Student: The target is Carrier domain-containing protein, with this sequence: MTANLKACTGPARTRPADVTAPDPAALATADHGERTRLLDQYVRQELGRILGIAPHQVDTTGRPMNSLGVGSIAGLELQHRMETALGVELHLQMLLLANSAAELVDCLVRKFAPAGDGPRHGAAVPV

The starting binder is: SGKLSEDELEKAIDILIKYAKRYGVDSPEVEEKVKEKAKEAYKNNDDDDDVELLEKLKKIVKEIIKEAKNNQ

Computed backbone of the complex, before any changes:
């Protein structure tokens, strides 16, 4: 079955590529370097899908996602995809207006601090 | 950037309905409530930019999902 979002938009749109999200359990047990690598790879895949370019062509350091051409609607879709796949809560303003995709990756990495520890490990206070 | 257009609002509503369906709330009543509340918020938040309004719409839809699950 095609994804529901694609079914509603008609034939001009390509089907979403099956972007492989890292397993949240694997993220929780990885060290910081591996967690960062997996999430960077995932974010590049999602942005590449939205922008129509290969993941390695995505500029993740030079400018915010909205400056790359990620509009607010694509951002909303991306927000929900990431929240669903990773089991995290994100804010649309942070996603679109962070200085770069690398900062989004850093935010995601912080959300996978050891489970059950609460806010004492430098994790952001709940919003 | 600027205010959400009516066309963008309709696209956002479609995304938010699919979000509700993903959380097991797949009914015509929920779809209609999402549409009504989103259009009401669009009208009532005339000075919000697109990102601010979309954040509010997401919050509204999360509340609708919670209410629908409580009624199950």
């Amino acid at each position: 079955m095609t994804a529901n979002l694609k079914a509603c938009t008609g034939p001009a749109r390509t089907r979403p590529a099956d972007v492989t999200a890292p397993d949240p359990a694997a993220l929780a047990t990885a060290d910081h370097g591996e967690r960062t690598r997996l999430l960077d790879q995932y974010v590049r895949q999602e942005l590449g899908r939205i922008l129509g370019i290969a993941p390695h062509q995505v500029d993740t350091t030079g400018r915010p996602m909205n400056s790359l051409g990620v509009g607010s609607i694509a951002g909303l879709e991306l927000q929900h995809r990431m929240e669903t796949a990773l089991g995290v809560e994100l804010h649309l303003q942070m996603l679109l207006l962070a200085n770069s995709a690398a900062e989004l990756v850093d935010c995601l990495v912080r959300k996978f601090a050891p489970a059950g520890d609460g806010p004492r490990h430098g994790a952001a206070v709940p919003v | 950037s600027g205010k959400l257009s009516e066309d963008e609002l309709e696209k956002a509503i479609d995304i938010l309905i699919k979000y509700a369906k993903r959380y097991g709330v797949d009914s015509p009543e929920v779809e209609e409530k999402v549409k009504e509340k989103a259009k009401e918020a669009y009208k009532n938040n005339d000075d919000d930019d697109d990102v601010e309004l979309l954040e509010k719409l997401k919050k509204i839809v999360k509340e609708i999902i919670k209410e629908a699950k409580n009624n199950q």

Tutor: Every structure and binding outcome here is a computed prediction, not a measurement.

Student: Should asparagine in place of the binder's Lys62 be considered a gain-of-binding mutation?

Tutor: No, the predicted effect is neutral. Lys62, on the third helix, forms a salt bridge with the target's Glu89, while asparagine finds no lasting partner. The bridge seems dispensable, and the starting design remains the baseline.

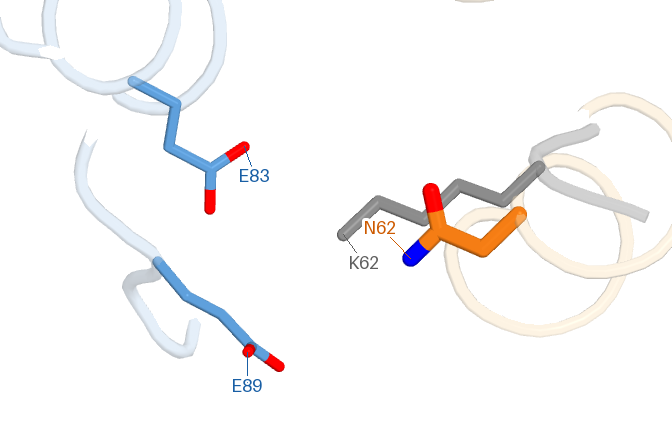
Asparagine (orange) in place of the binder's Lys62 (gray), with the target's Glu83 and Glu89 in blue. Dashes in these pictures mark polar contacts in a single prediction; the text goes by what most predictions agree on, which may be fewer bonds.

Student: Does histidine in place of Asp50, with isoleucine in place of Val51, hurt the binder's binding?

Tutor: Yes, it is predicted to hurt. Both sit on the third helix. Histidine still touches the target's Ser72 but loses aspartate's hydrogen bond to it. Isoleucine keeps valine's contacts with the target's Leu92 and Gln93, adding Leu96 and Leu97. The lost bond may outweigh the added packing, though this mutant alone cannot separate the two.

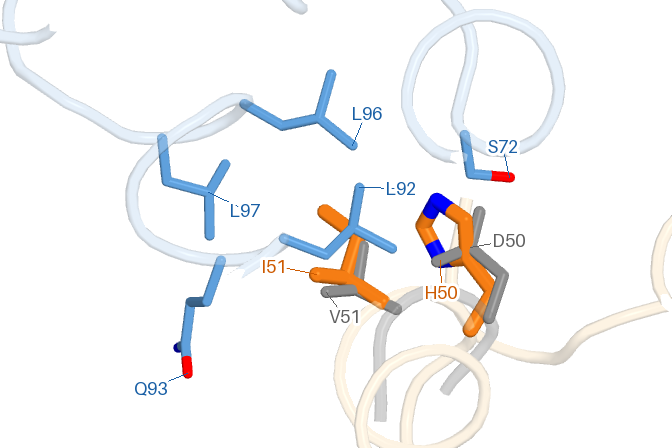
Histidine and isoleucine in place of Asp50 and Val51, with the target's Ser72, Leu92, Gln93, Leu96 and Leu97.

Student: Tell me if asparagine in place of the binder's Leu54 compromises binding.

Tutor: Yes, modelled binding is severely compromised. Leu54 nestles against the target's Ser72, Ile73 and Leu92, and with asparagine the binder cannot be placed reliably. A small polar amide probably makes a poor substitute for leucine between those greasy side chains.

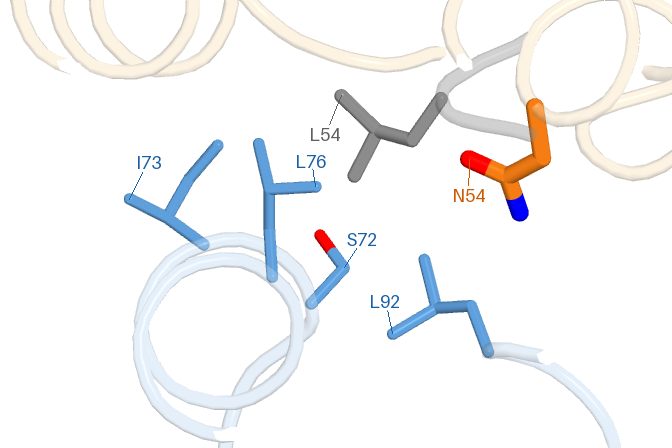
Asparagine in place of Leu54, overlaid on the baseline's pose, with the target's Ser72, Ile73, Leu76 and Leu92.

Student: I'm deciding whether to order the binder with arginine in place of Lys11 and leucine in place of Glu52. Is it better or worse than the baseline?

Tutor: Neither; predicted binding is about the same. On the first helix, arginine rests against the target's Ile73, which lysine only grazes. On the third, leucine gives up glutamate's faint contact with the target's Gln93. Neither mutation is kept.

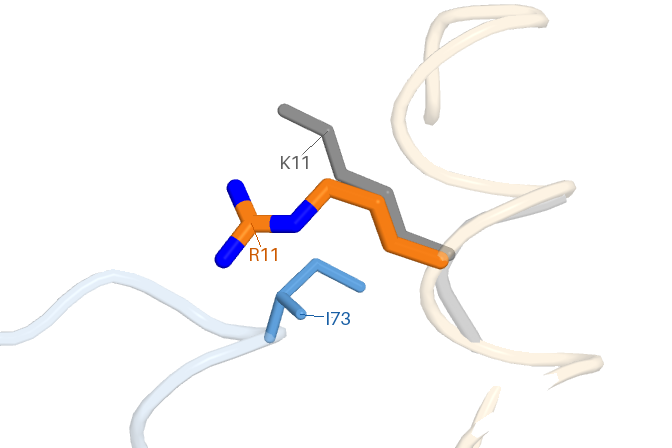
Arginine in place of Lys11, with the target's Ile73.

Student: Sort the binder with tyrosine in place of both Lys11 and Lys62 into one of three bins: stronger, weaker or no change.

Tutor: Much weaker, by prediction. Tyr11 lies against the target's Ile73, and Tyr62 loses the bridge to the target's Glu89 without gaining a partner. Since asparagine loses that bridge harmlessly, the contacts don't explain so large a drop.

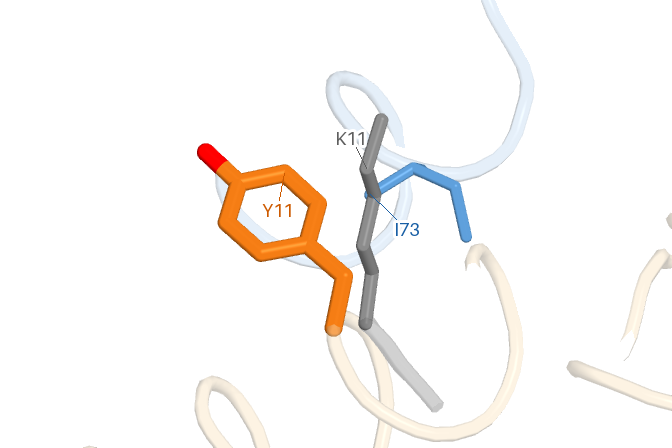
Tyrosine in place of Lys11, with the target's Ile73.

Student: Does the binder gain binding with leucine in place of Ala12 and valine in place of Lys62?

Tutor: No, it is predicted to lose a great deal, and no trustworthy complex emerges. Ala12, on the first helix, just brushes the target's Ile73 and Leu76, so leucine may be too bulky there. Valine cannot bridge to the target's Glu89 and suits helices poorly. Either mutation could be responsible.

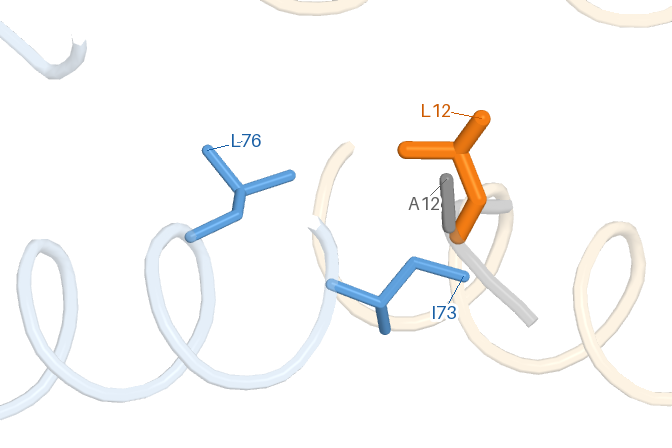
Leucine in place of Ala12, with the target's Ile73 and Leu76.

Student: Does threonine in place of the binder's Val51 hurt binding?

Tutor: Yes, it hurts modelled binding. Threonine has nearly valine's shape and touches the same target residues, Leu92 and Gln93. It swaps a methyl group for a hydroxyl, which suggests that polarity is unwelcome beside the target's leucines.

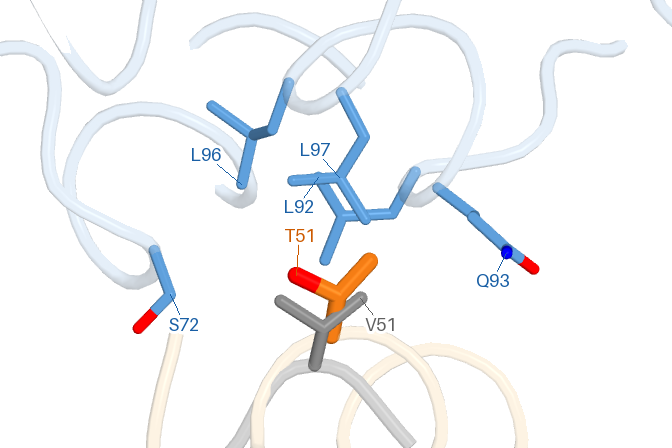
Threonine in place of Val51, with the target's Leu92, Gln93, Leu96 and Leu97.

Student: Tell me if tyrosine in place of the binder's Arg22 compromises binding.

Tutor: It doesn't; it strengthens predicted binding. Arg22, late in the first helix, leans on the target's Thr84. Tyrosine keeps that contact and adds a hydrogen bond to the same residue's backbone. A rigid ring may settle there better than a flexible, charged chain. This mutant becomes the baseline.

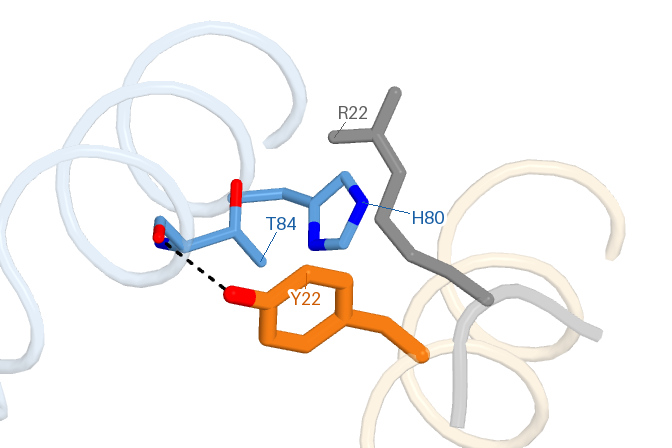
Tyrosine in place of Arg22, with the target's His80 and Thr84.

Student: Suppose I order this binder with isoleucine in place of Val51. Does it bind better or worse than the baseline?

Tutor: Better; computed binding improves, and the mutation is carried forward. Isoleucine retains the target's Leu92 and Gln93, and its extra carbon brings Leu96 and Leu97 within reach, presumably covering more hydrophobic surface. That points to histidine at binder position 50 as the problem in the earlier pair.

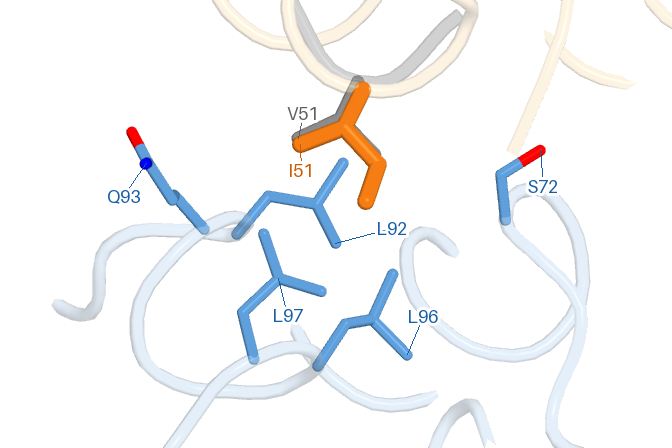
Isoleucine in place of Val51, with the target's Leu92, Gln93, Leu96 and Leu97.

Student: Which bin fits glycine in place of the binder's Lys18: stronger, weaker or no change?

Tutor: Weaker, in the prediction. Lys18 only skims the target's His80, and glycine holds no steady contact. With so little contact lost, a plausible cause is glycine's flexibility loosening the first helix.

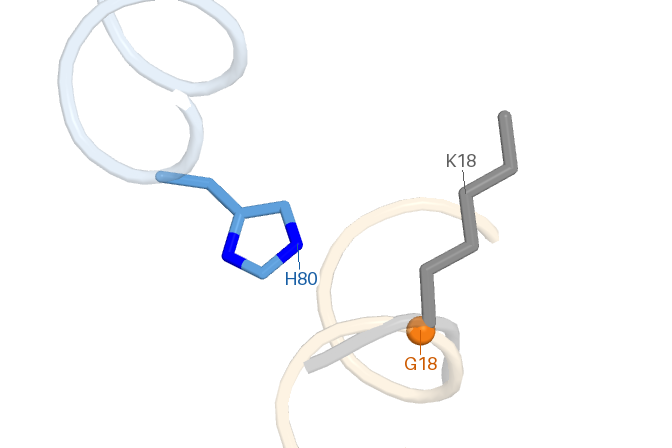
Glycine in place of Lys18, with the target's His80.

Student: Should the binder with glutamate in place of Lys11 and glycine in place of Lys18 count as a gain-of-binding mutant?

Tutor: No, it is expected to lose binding. In this baseline Lys11 rests on the target's Ile73, and glutamate does too. Glycine, like lysine, grazes the target's His80 here. The contacts reveal little, but glycine is harmful alone and could account for the loss.

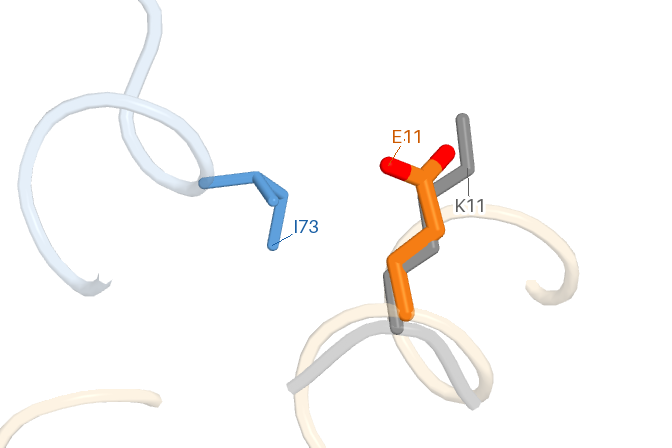
Glutamate in place of Lys11, with the target's Ile73.

Student: Do aspartate in place of Glu6 and arginine in place of Lys39 hurt the binder's binding?

Tutor: No, predicted binding is essentially unchanged. These positions, on the first and second helices, keep their charges and have no stable target contact before or after. Elsewhere the binder's Lys58 gains a hydrogen bond to the target's Gln79, without evident benefit. The baseline stays.

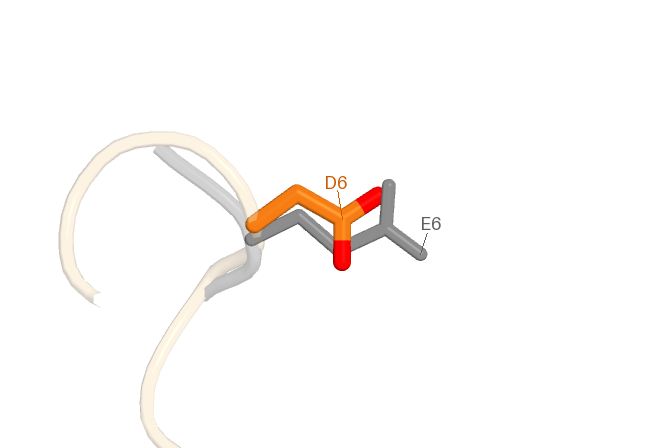
Aspartate in place of Glu6, with no target residue near enough to show.

Student: Tell me if leucine in place of the binder's Glu8, with tyrosine in place of Ile15, compromises binding.

Tutor: Yes, predicted binding is badly compromised, with no dependable bound arrangement. In the baseline, Glu8 touches the target's Ile73, and Ile15 fits against the target's Leu76 and Glu77. Tyrosine's ring may crowd that spot, but the two mutations cannot be judged separately.

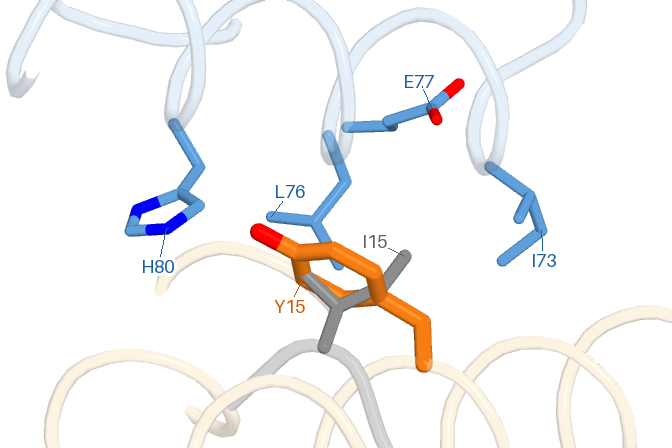
Tyrosine in place of Ile15, with the target's Ile73, Leu76, Glu77 and His80.

Student: I'm weighing an order for the binder with leucine in place of Lys11 and serine in place of Tyr22. Better or worse than the baseline?

Tutor: Worse; modelled binding drops. Leucine preserves the contact with the target's Ile73, but serine scarcely reaches the target's Thr84, where tyrosine sits closely. Losing the ring is the likelier cause, given its earlier benefit. A hydrogen bond from the binder's Lys58 to the target's Gln79 appears again but doesn't compensate.

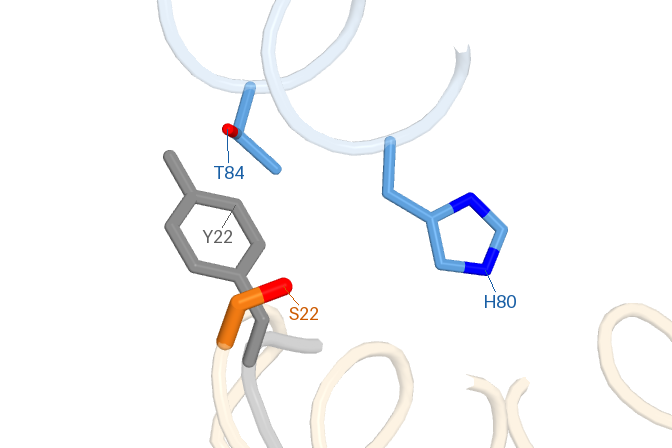
Serine in place of Tyr22, with the target's His80 and Thr84.

Student: Sort glutamate in place of the binder's Leu54: stronger, weaker or no change?

Tutor: Far weaker, by prediction, and the binder has no convincing position on the target. Glutamate would put a charge where leucine meets the target's Ser72, Ile73 and Leu92. Together with the asparagine mutant, this suggests the position needs a hydrophobic side chain.

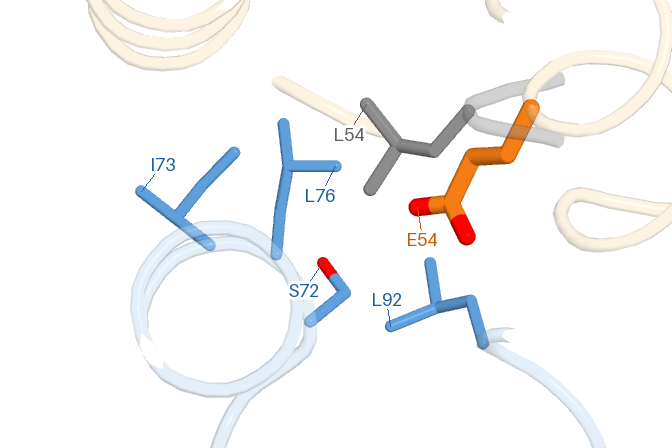
Glutamate in place of Leu54, overlaid on the baseline's pose, with the target's Ser72, Ile73, Leu76 and Leu92.

Student: Is the binder with asparagine in place of Ile15 and arginine in place of Glu55 a gain-of-binding mutant?

Tutor: No, predicted binding falls sharply, and the complex is too uncertain to read. Asparagine would bring a polar group to isoleucine's seat on the target's Leu76 and Glu77. Glu55 touches the target's Leu92 and hydrogen-bonds to the backbone of its Gln93, an acceptor role that arginine's side chain cannot fill. Either change, or both, may matter.

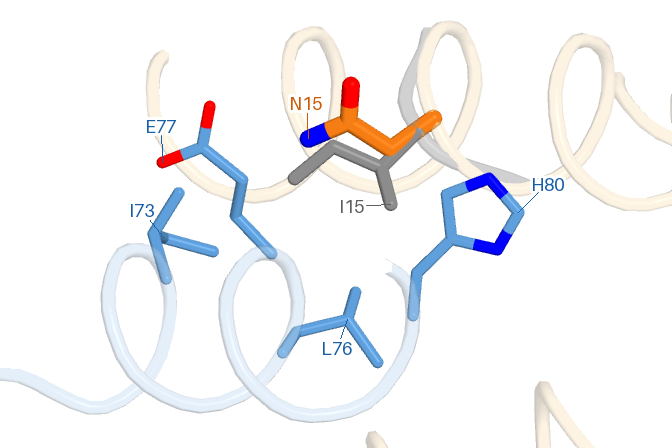
Asparagine in place of Ile15, overlaid on the baseline's pose, with the target's Ile73, Leu76, Glu77 and His80.

Student: Do glutamate in place of Asp7 and methionine in place of Lys62 hurt the binder's binding?

Tutor: No, they are predicted to help, and both are kept. Position 7 has no steady target contact either way, and methionine gives up the bridge to the target's Glu89. The gains lie along the binder's first helix: Leu16 regains its starting contact with the target's Leu76, Lys18 settles against the target's His80, and Tyr19 hydrogen-bonds to the target's Glu83. Both new residues suit helices and might subtly reseat the binder, but neither can be credited alone.

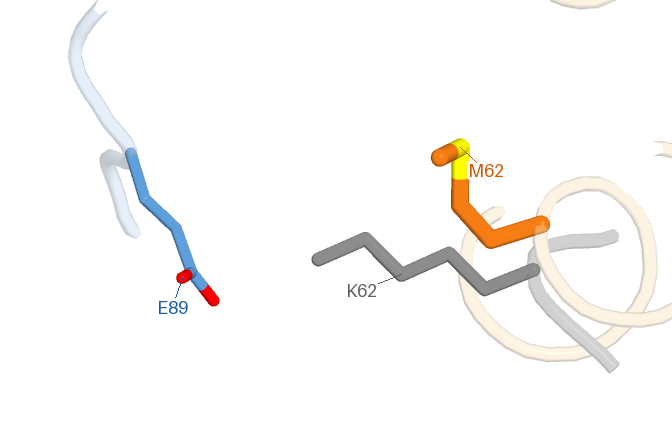
Methionine in place of Lys62, with the target's Glu89.

Student: Which design is best overall?

Tutor: The one carrying Glu7, Tyr22, Ile51 and Met62. It is predicted to bind far better than the start, with a confidently modelled interface. Its sequence is: SGKLSEEELEKAIDILIKYAKYYGVDSPEVEEKVKEKAKEAYKNNDDDDDIELLEKLKKIVMEIIKEAKNNQ

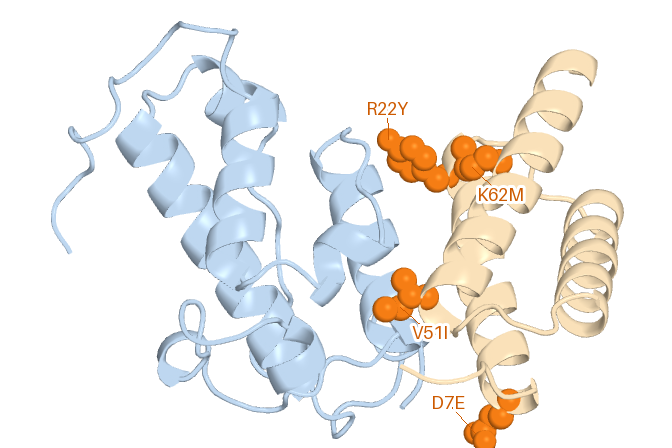
The final complex, with the target pale blue, the binder pale orange and the changed side chains as orange spheres.

Student: What does this target want from a binder?

Tutor: The predictions favor a hydrophobic center supplied by two helices. On the binder's third helix, that means Leu54 against the target's Ile73 and Leu92, and Ile51 reaching the target's Leu96 and Leu97. Polar binder residues flank them: Asp50 hydrogen-bonds to the target's Ser72, Glu55 to the backbone of the target's Leu92 and Gln93, and Lys58, never mutated here, pairs with the target's Glu83.

On the binder's first helix, they favor Ile15 and Leu16 against the target's Leu76, Lys18 and Tyr19 by its His80, and tyrosine over arginine at position 22, beside its Thr84. Binder position 62 needs no salt bridge.

They argue against polar side chains at binder positions 51 and 54, and against glycine at 18. Extra bulk at 12, tyrosine or asparagine at 15, serine at 22, histidine at 50, arginine at 55 and tyrosines at both 11 and 62 also look best avoided, though that evidence comes only from paired mutations.